Interviewer: The target is probable prefoldin subunit 4 from Dictyostelium discoideum, or possibly one domain of it, and the binder is a nanobody.

The target sequence is: MSKTMIEKVDEVLETEVCAADQKMINLFGRLNNRKHELMREKKAKQEDLEKATDSQDDLFIADDDSKFKYSMGEAFLEVNKEDAESLIEKYINKLEEDIKKIDSDINDINEKHKELKVILYAKFKNSINLEE

The starting nanobody is: QVQLVESGGGVVQPGRSLRLSCAASGFTLPSSYAGWYRQAPGKQRELVARIRPEIGLANYADSVKGRFTISRDNSKNTMYLQMNSLKPEDTAVYYCAALGEVDDDGYGSYWGQGTQVTVSS

What is the site like?

Designer: It is helical and rich in acidic residues, including D54, D57, E85, E89 and E96, alongside K100 and the hydrophobic L49, F60, I61, I92 and I99. All structures and outcomes here are computed predictions, plausible but unverified by measurement. Numbering runs sequentially along each chain, with no antibody scheme.

Interviewer: Trial 1 is L57->I/E101->Q. Does this variant lose affinity relative to the starting nanobody?

Designer: Probably yes, by the prediction, so the start remains the running best. In CDR2, L57 lies against target L49 and T53, whereas isoleucine reaches only L49. Binder A97 also loses target F60. Position 101, in CDR3, has no stable contact either way, and neither mutation can be singled out.

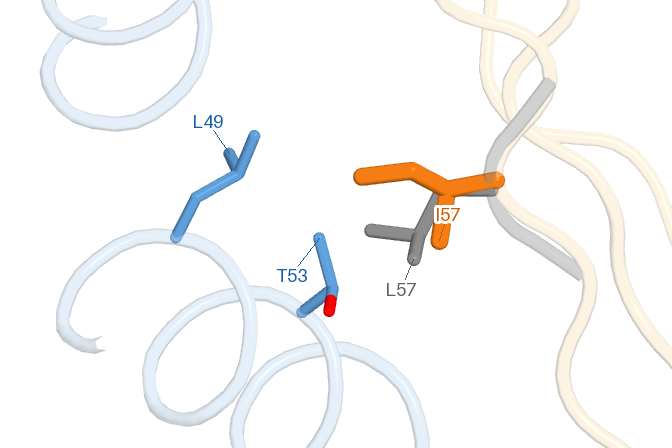
L57->I, with the old side chain gray, the new one orange, and target L49 and T53 blue. Each close-up shows one of several predicted models, with close polar atoms joined by dashes; the text goes by what most predictions agree on, which may be fewer bonds.

Interviewer: Assuming the Y33->M variant were built, would it beat the running best?

Designer: Probably not; they are predicted to be even, so tyrosine stays. Methionine at this CDR1 position still rests on target Q56 and F60, but gives up the packing and hydrogen bond with D57. New contacts elsewhere, such as binder S32 against target E89, may compensate.

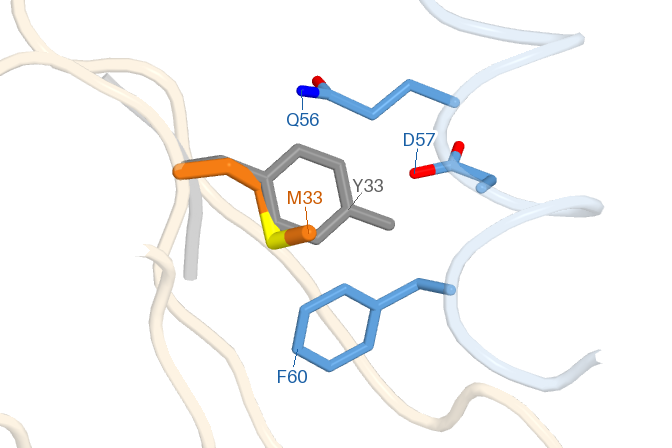
Y33->M beside target Q56, D57 and F60.

Interviewer: What does R52->Q do to the strength of the complex?

Designer: It greatly weakens the modelled complex and is dropped. This CDR2 arginine forms salt bridges with target E89 and E96, hydrogen bonds to Q56, and touches T53 and I92. With neutral glutamine, the nanobody cannot be placed reliably. Lost charge pairing may contribute, though it need not explain the whole drop.

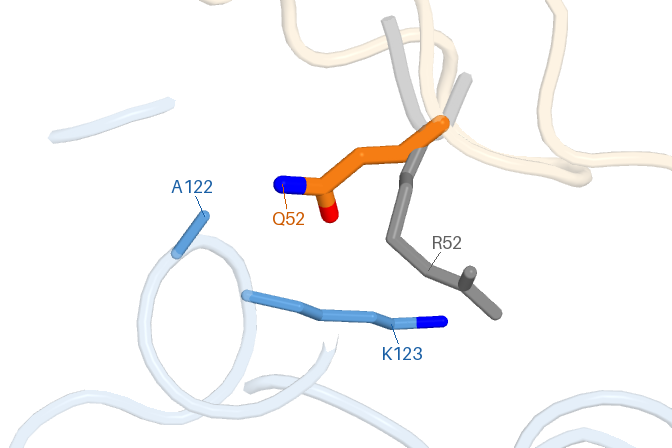
R52->Q, with the old binder laid onto the new pose and target A122 and K123 drawn.

Interviewer: Does the S32->K/Y33->I variant lose affinity for the target?

Designer: Yes, a great deal of predicted affinity is lost, and neither CDR1 mutation is kept. Beforehand, S32 only grazes target E89, while Y33 covers target Q56, D57 and F60. Afterwards there is no trustworthy pose. Branched isoleucine may fit less well than flexible methionine, or lysine may crowd the loop; the trial cannot distinguish these.

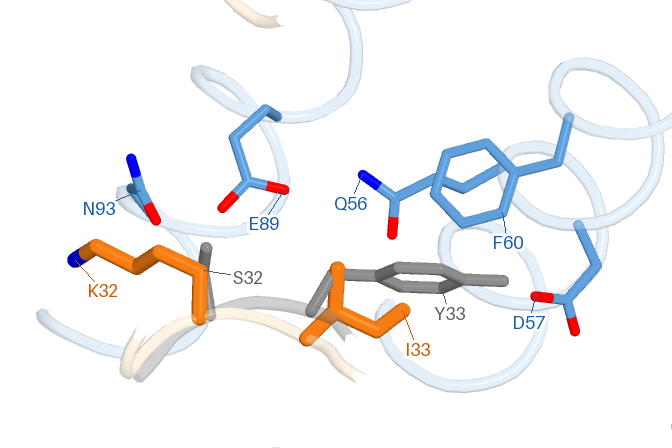
S32->K/Y33->I with target Q56, D57, F60, E89 and N93.

Interviewer: If the R50->L variant were built, would it bind better than the running best?

Designer: Probably not; it is predicted to fall far short, so arginine stays. From CDR2, R50 pairs with target D54 and D57 and hydrogen bonds to T53. Leucine offers these groups neither a positive charge nor a hydrogen bond, which may be why no convincing arrangement emerges.

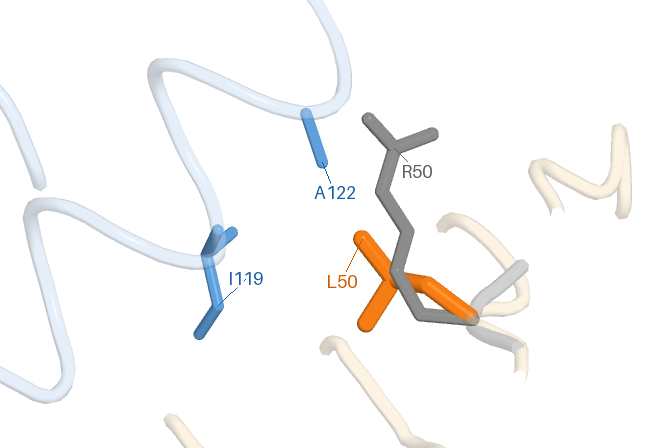
R50->L, with the old binder superimposed on the new pose and target I119 and A122 shown.

Interviewer: What does L57->T/Y107->F do to the strength of the complex?

Designer: Nothing notable is predicted, and the running best stands. Threonine at 57 loses hold of target L49 and T53. In CDR3, phenylalanine lacks the hydroxyl of Y107, and the hydrogen bond to target N93 disappears. The ring still meets target S86 and E89 and adds E85, while its backbone hydrogen bond moves from S86 to E82. The losses seem either minor or offset.

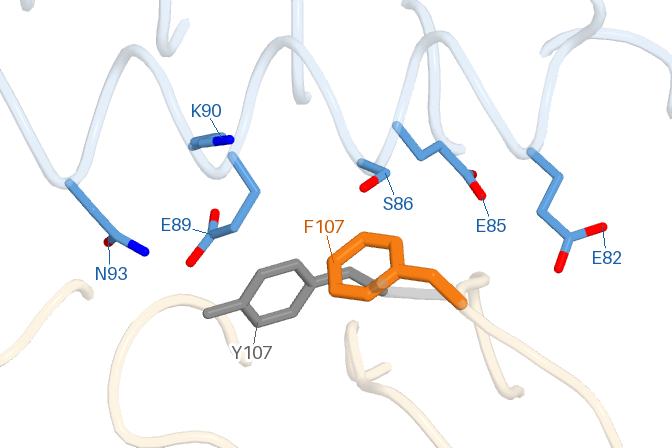
Y107->F among target E82, E85, S86, E89, K90 and N93.

Interviewer: Does the E54->L/Y107->V variant lose affinity?

Designer: No, it gains predicted affinity and becomes the running best. In CDR2, E54 makes a salt bridge with target K100 but sits near the like charge of E96. Leucine packs against both, so relief of repulsion may outweigh the lost bridge. V107 keeps the backbone hydrogen bond to target S86 and the packing on S86 and E89, without the bond to N93. Either mutation could be responsible.

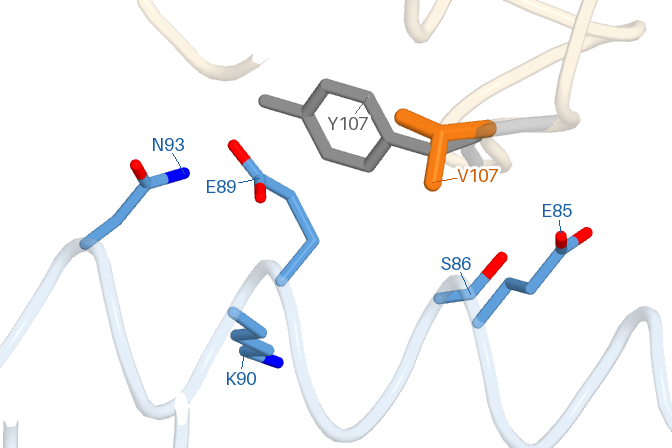
Y107->V among target E85, S86, E89, K90 and N93.

Interviewer: Assuming S31->I/E101->Q were added, would that beat the running best?

Designer: Most likely yes, by a slight predicted margin, and both mutations carry forward. Neither position 31 in CDR1 nor 101 in CDR3 touches the target consistently, before or after. Binder R45 even loses its contact with target I61, so the contacts do not explain this gain.

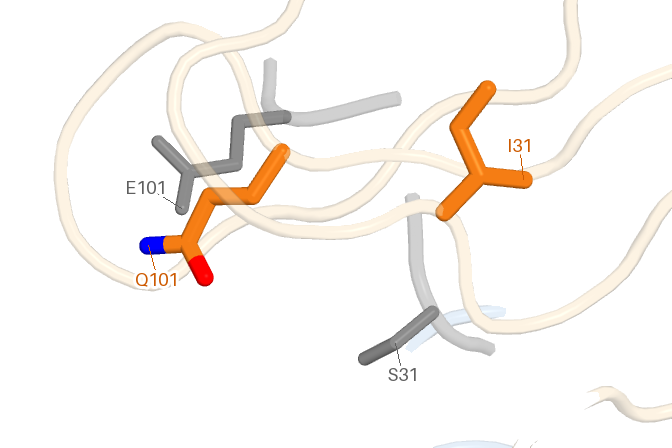
S31->I/E101->Q, with no target residue near enough to draw.

Interviewer: What does G106->I do to the strength of the complex?

Designer: Nothing notable in the model, so glycine stays. This CDR3 residue just brushes target S86, and isoleucine only skims E82 and S86. The added hydrophobic surface presumably stays too exposed to contribute much.

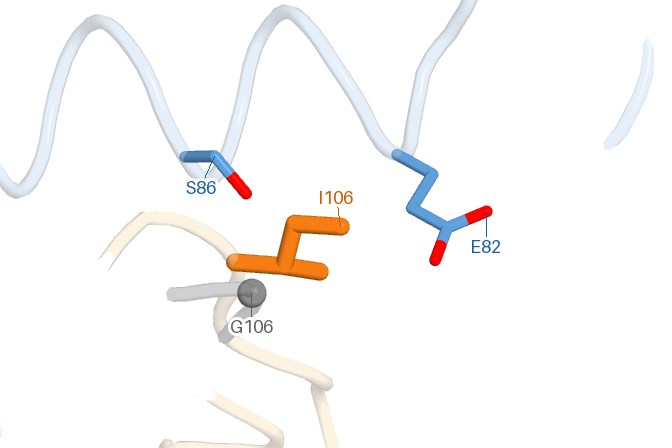
G106->I near target E82 and S86.

Interviewer: Does the R52->T variant lose affinity for the target?

Designer: Yes, a little predicted affinity is lost, and arginine is retained. Its salt bridges to target E89 and E96, hydrogen bonds to Q56 and N93, and packing all give way to a threonine hydrogen bond with E96. That bond, and binder S32 settling against target E89, may cushion the loss. Since glutamine is also neutral and fares far worse, albeit in an earlier design, charge alone seems not to explain this position.

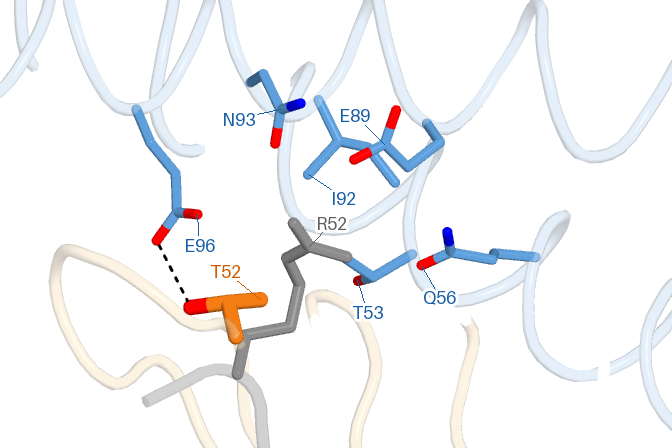
R52->T with target T53, Q56, E89, I92, N93 and E96.

Interviewer: Suppose R52->L/S109->R were built. Would it outdo the running best?

Designer: Probably not; its expected binding is far weaker, and it is discarded. Leucine cannot reproduce the polar network of R52. In CDR3, the small S109 touches target F60 and hydrogen bonds to E85, and arginine may be too bulky there. With no dependable pose for the variant, the blame cannot be divided.

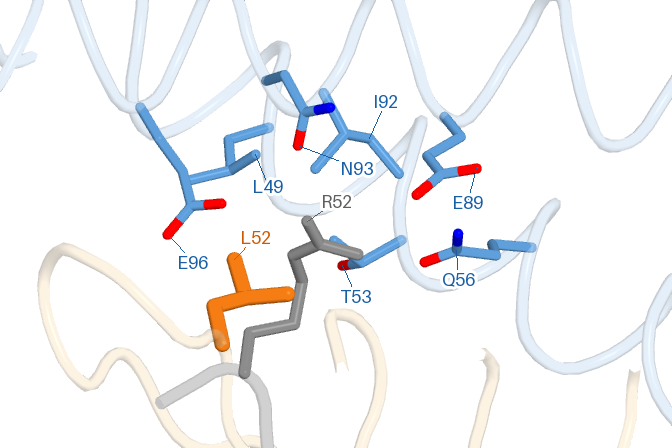
R52->L with target L49, T53, Q56, E89, I92, N93 and E96.

Interviewer: What does R50->E do to the strength of the complex?

Designer: It sharply weakens the predicted complex, so R50 stays. Glutamate puts a negative charge where arginine pairs with target D54 and D57, and the model finds no clear way to seat the nanobody. Repulsion is plausible, but uncharged leucine also fares badly, suggesting that losing the arginine is costly in itself.

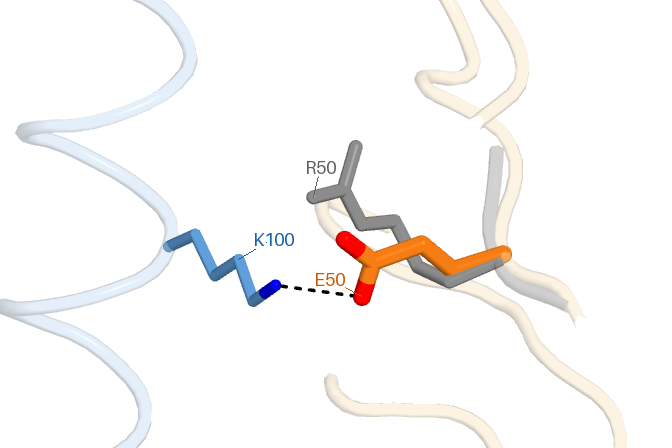
R50->E, with the old binder laid onto the new pose and target K100 drawn.

Interviewer: Does the Y33->M/G106->Y variant lose affinity?

Designer: No, computed affinity is preserved, though without a gain neither mutation is adopted. Methionine again keeps target Q56 and F60 and lets go of D57. Tyrosine at 106 lies against target S86, which glycine hardly reaches. Binder R50 also loses its salt bridge with target D54, so small gains and losses may cancel.

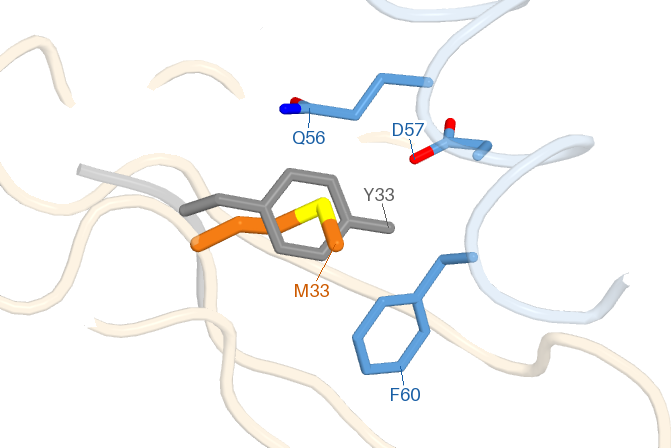
Y33->M alongside target Q56, D57 and F60.

Interviewer: Assuming the L57->D/S109->V variant were built, would it beat the running best?

Designer: Probably not; it is predicted to fall short and is set aside. Aspartate loses leucine's contacts with target L49 and T53 and brings negative charge toward an acidic surface. Valine still touches target F60 but cannot make serine's hydrogen bond to E85. Framework residue Y37 also loses target F60. Either mutation, or both, could account for the decline.

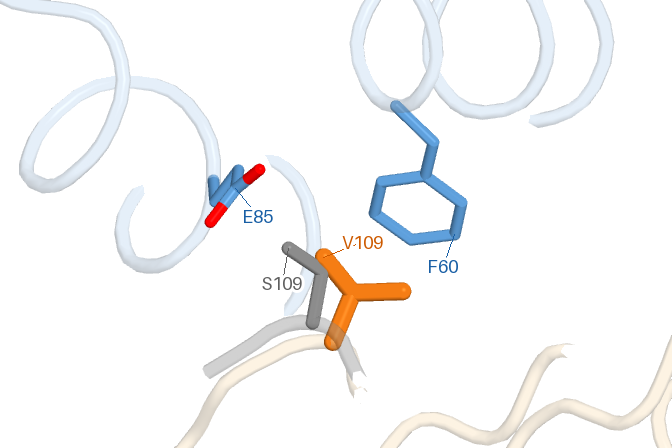
S109->V beside target F60 and E85.

Interviewer: What does R50->N/L54->W do to the strength of the complex?

Designer: It weakens it in the prediction, and neither is kept. Asparagine hydrogen bonds to target D57, but the salt bridges with D54 and D57 and the bond to T53 are gone. Tryptophan keeps target E96 and K100, adds E97, and makes a backbone hydrogen bond to K100. The other R50 trials point to the missing arginine, although tryptophan's own effect is not isolated.

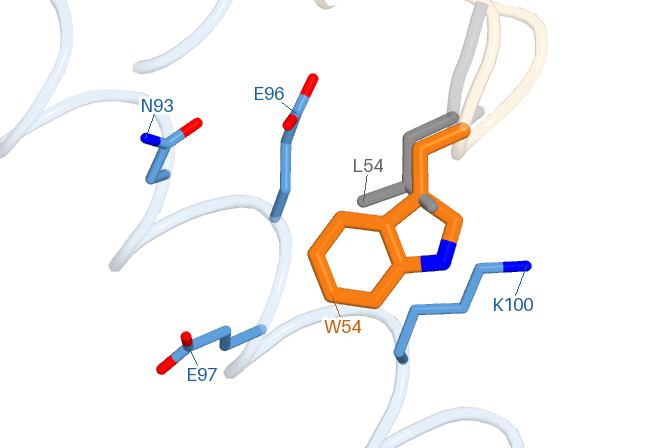
L54->W with target N93, E96, E97 and K100.

Interviewer: Does the I55->L variant lose affinity for the target?

Designer: No, it gains predicted affinity and becomes the running best. In CDR2, isoleucine touches target L49 and E96, while leucine lies along E96, I99 and K100. Moving the side chain's branch point may suit that helix better, since even glutamate and lysine offer nonpolar stems to pack against. The gain comes although binder R50 loses its salt bridge with target D54, and binder R52 and L57 lose target T53.

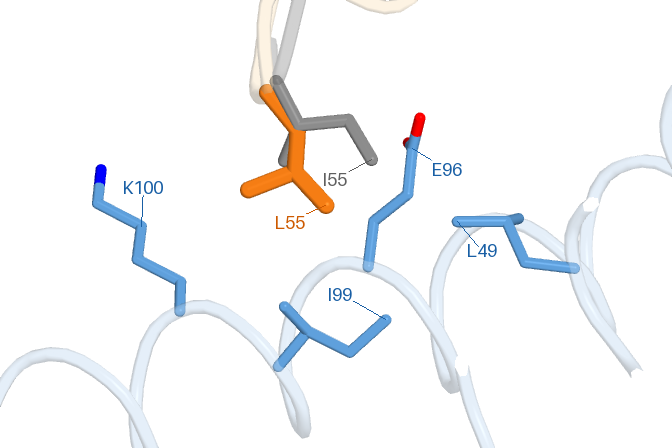
I55->L among target L49, E96, I99 and K100.

Interviewer: Which design is best overall?

Designer: The one carrying S31->I/E54->L/I55->L/E101->Q/Y107->V. It is predicted to bind far better than the start, with moderate confidence in the modelled interface.

Its sequence is: QVQLVESGGGVVQPGRSLRLSCAASGFTLPISYAGWYRQAPGKQRELVARIRPLLGLANYADSVKGRFTISRDNSKNTMYLQMNSLKPEDTAVYYCAALGQVDDDGVGSYWGQGTQVTVSS

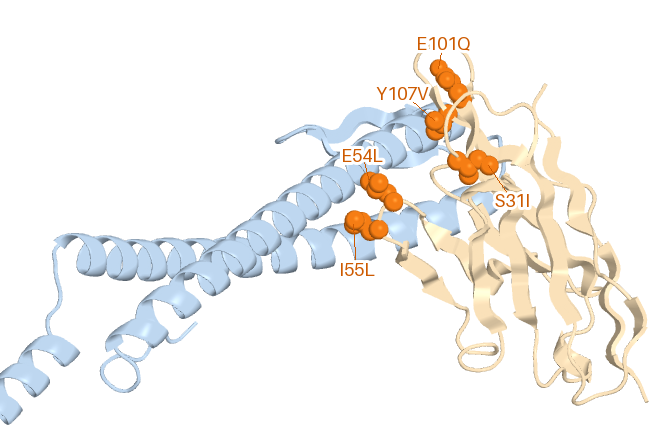
The whole final complex, with the target pale blue, the binder pale orange, and side chains that differ from the start as orange spheres.

Interviewer: So what does this target want from a binder?

Designer: The predictions favor arginines facing its acidic patches: binder R50 at target D57, and binder R52 at target E89 and E96. Every variant replacing either does worse, though only slightly with threonine at 52. Nearby, they favor leucines at binder 54 and 55, lying along the target helix from E96 to K100, although only the gain at 55 is isolated.

Target F60 is surrounded by binder Y33, Y37, A97, L99, S109 and W111, a largely aromatic and hydrophobic cluster that the best design preserves. Methionine appears tolerated at 33, and a small hydrogen-bonding side chain seems suited to 109, facing target E85. Binder 106 and 107 accept varied side chains, while the small benefit from 31 and 101 together is unexplained.

The predictions argue against removing the arginines or placing acidic side chains near the target's own, and they show no clear reward for extra bulk at binder 106.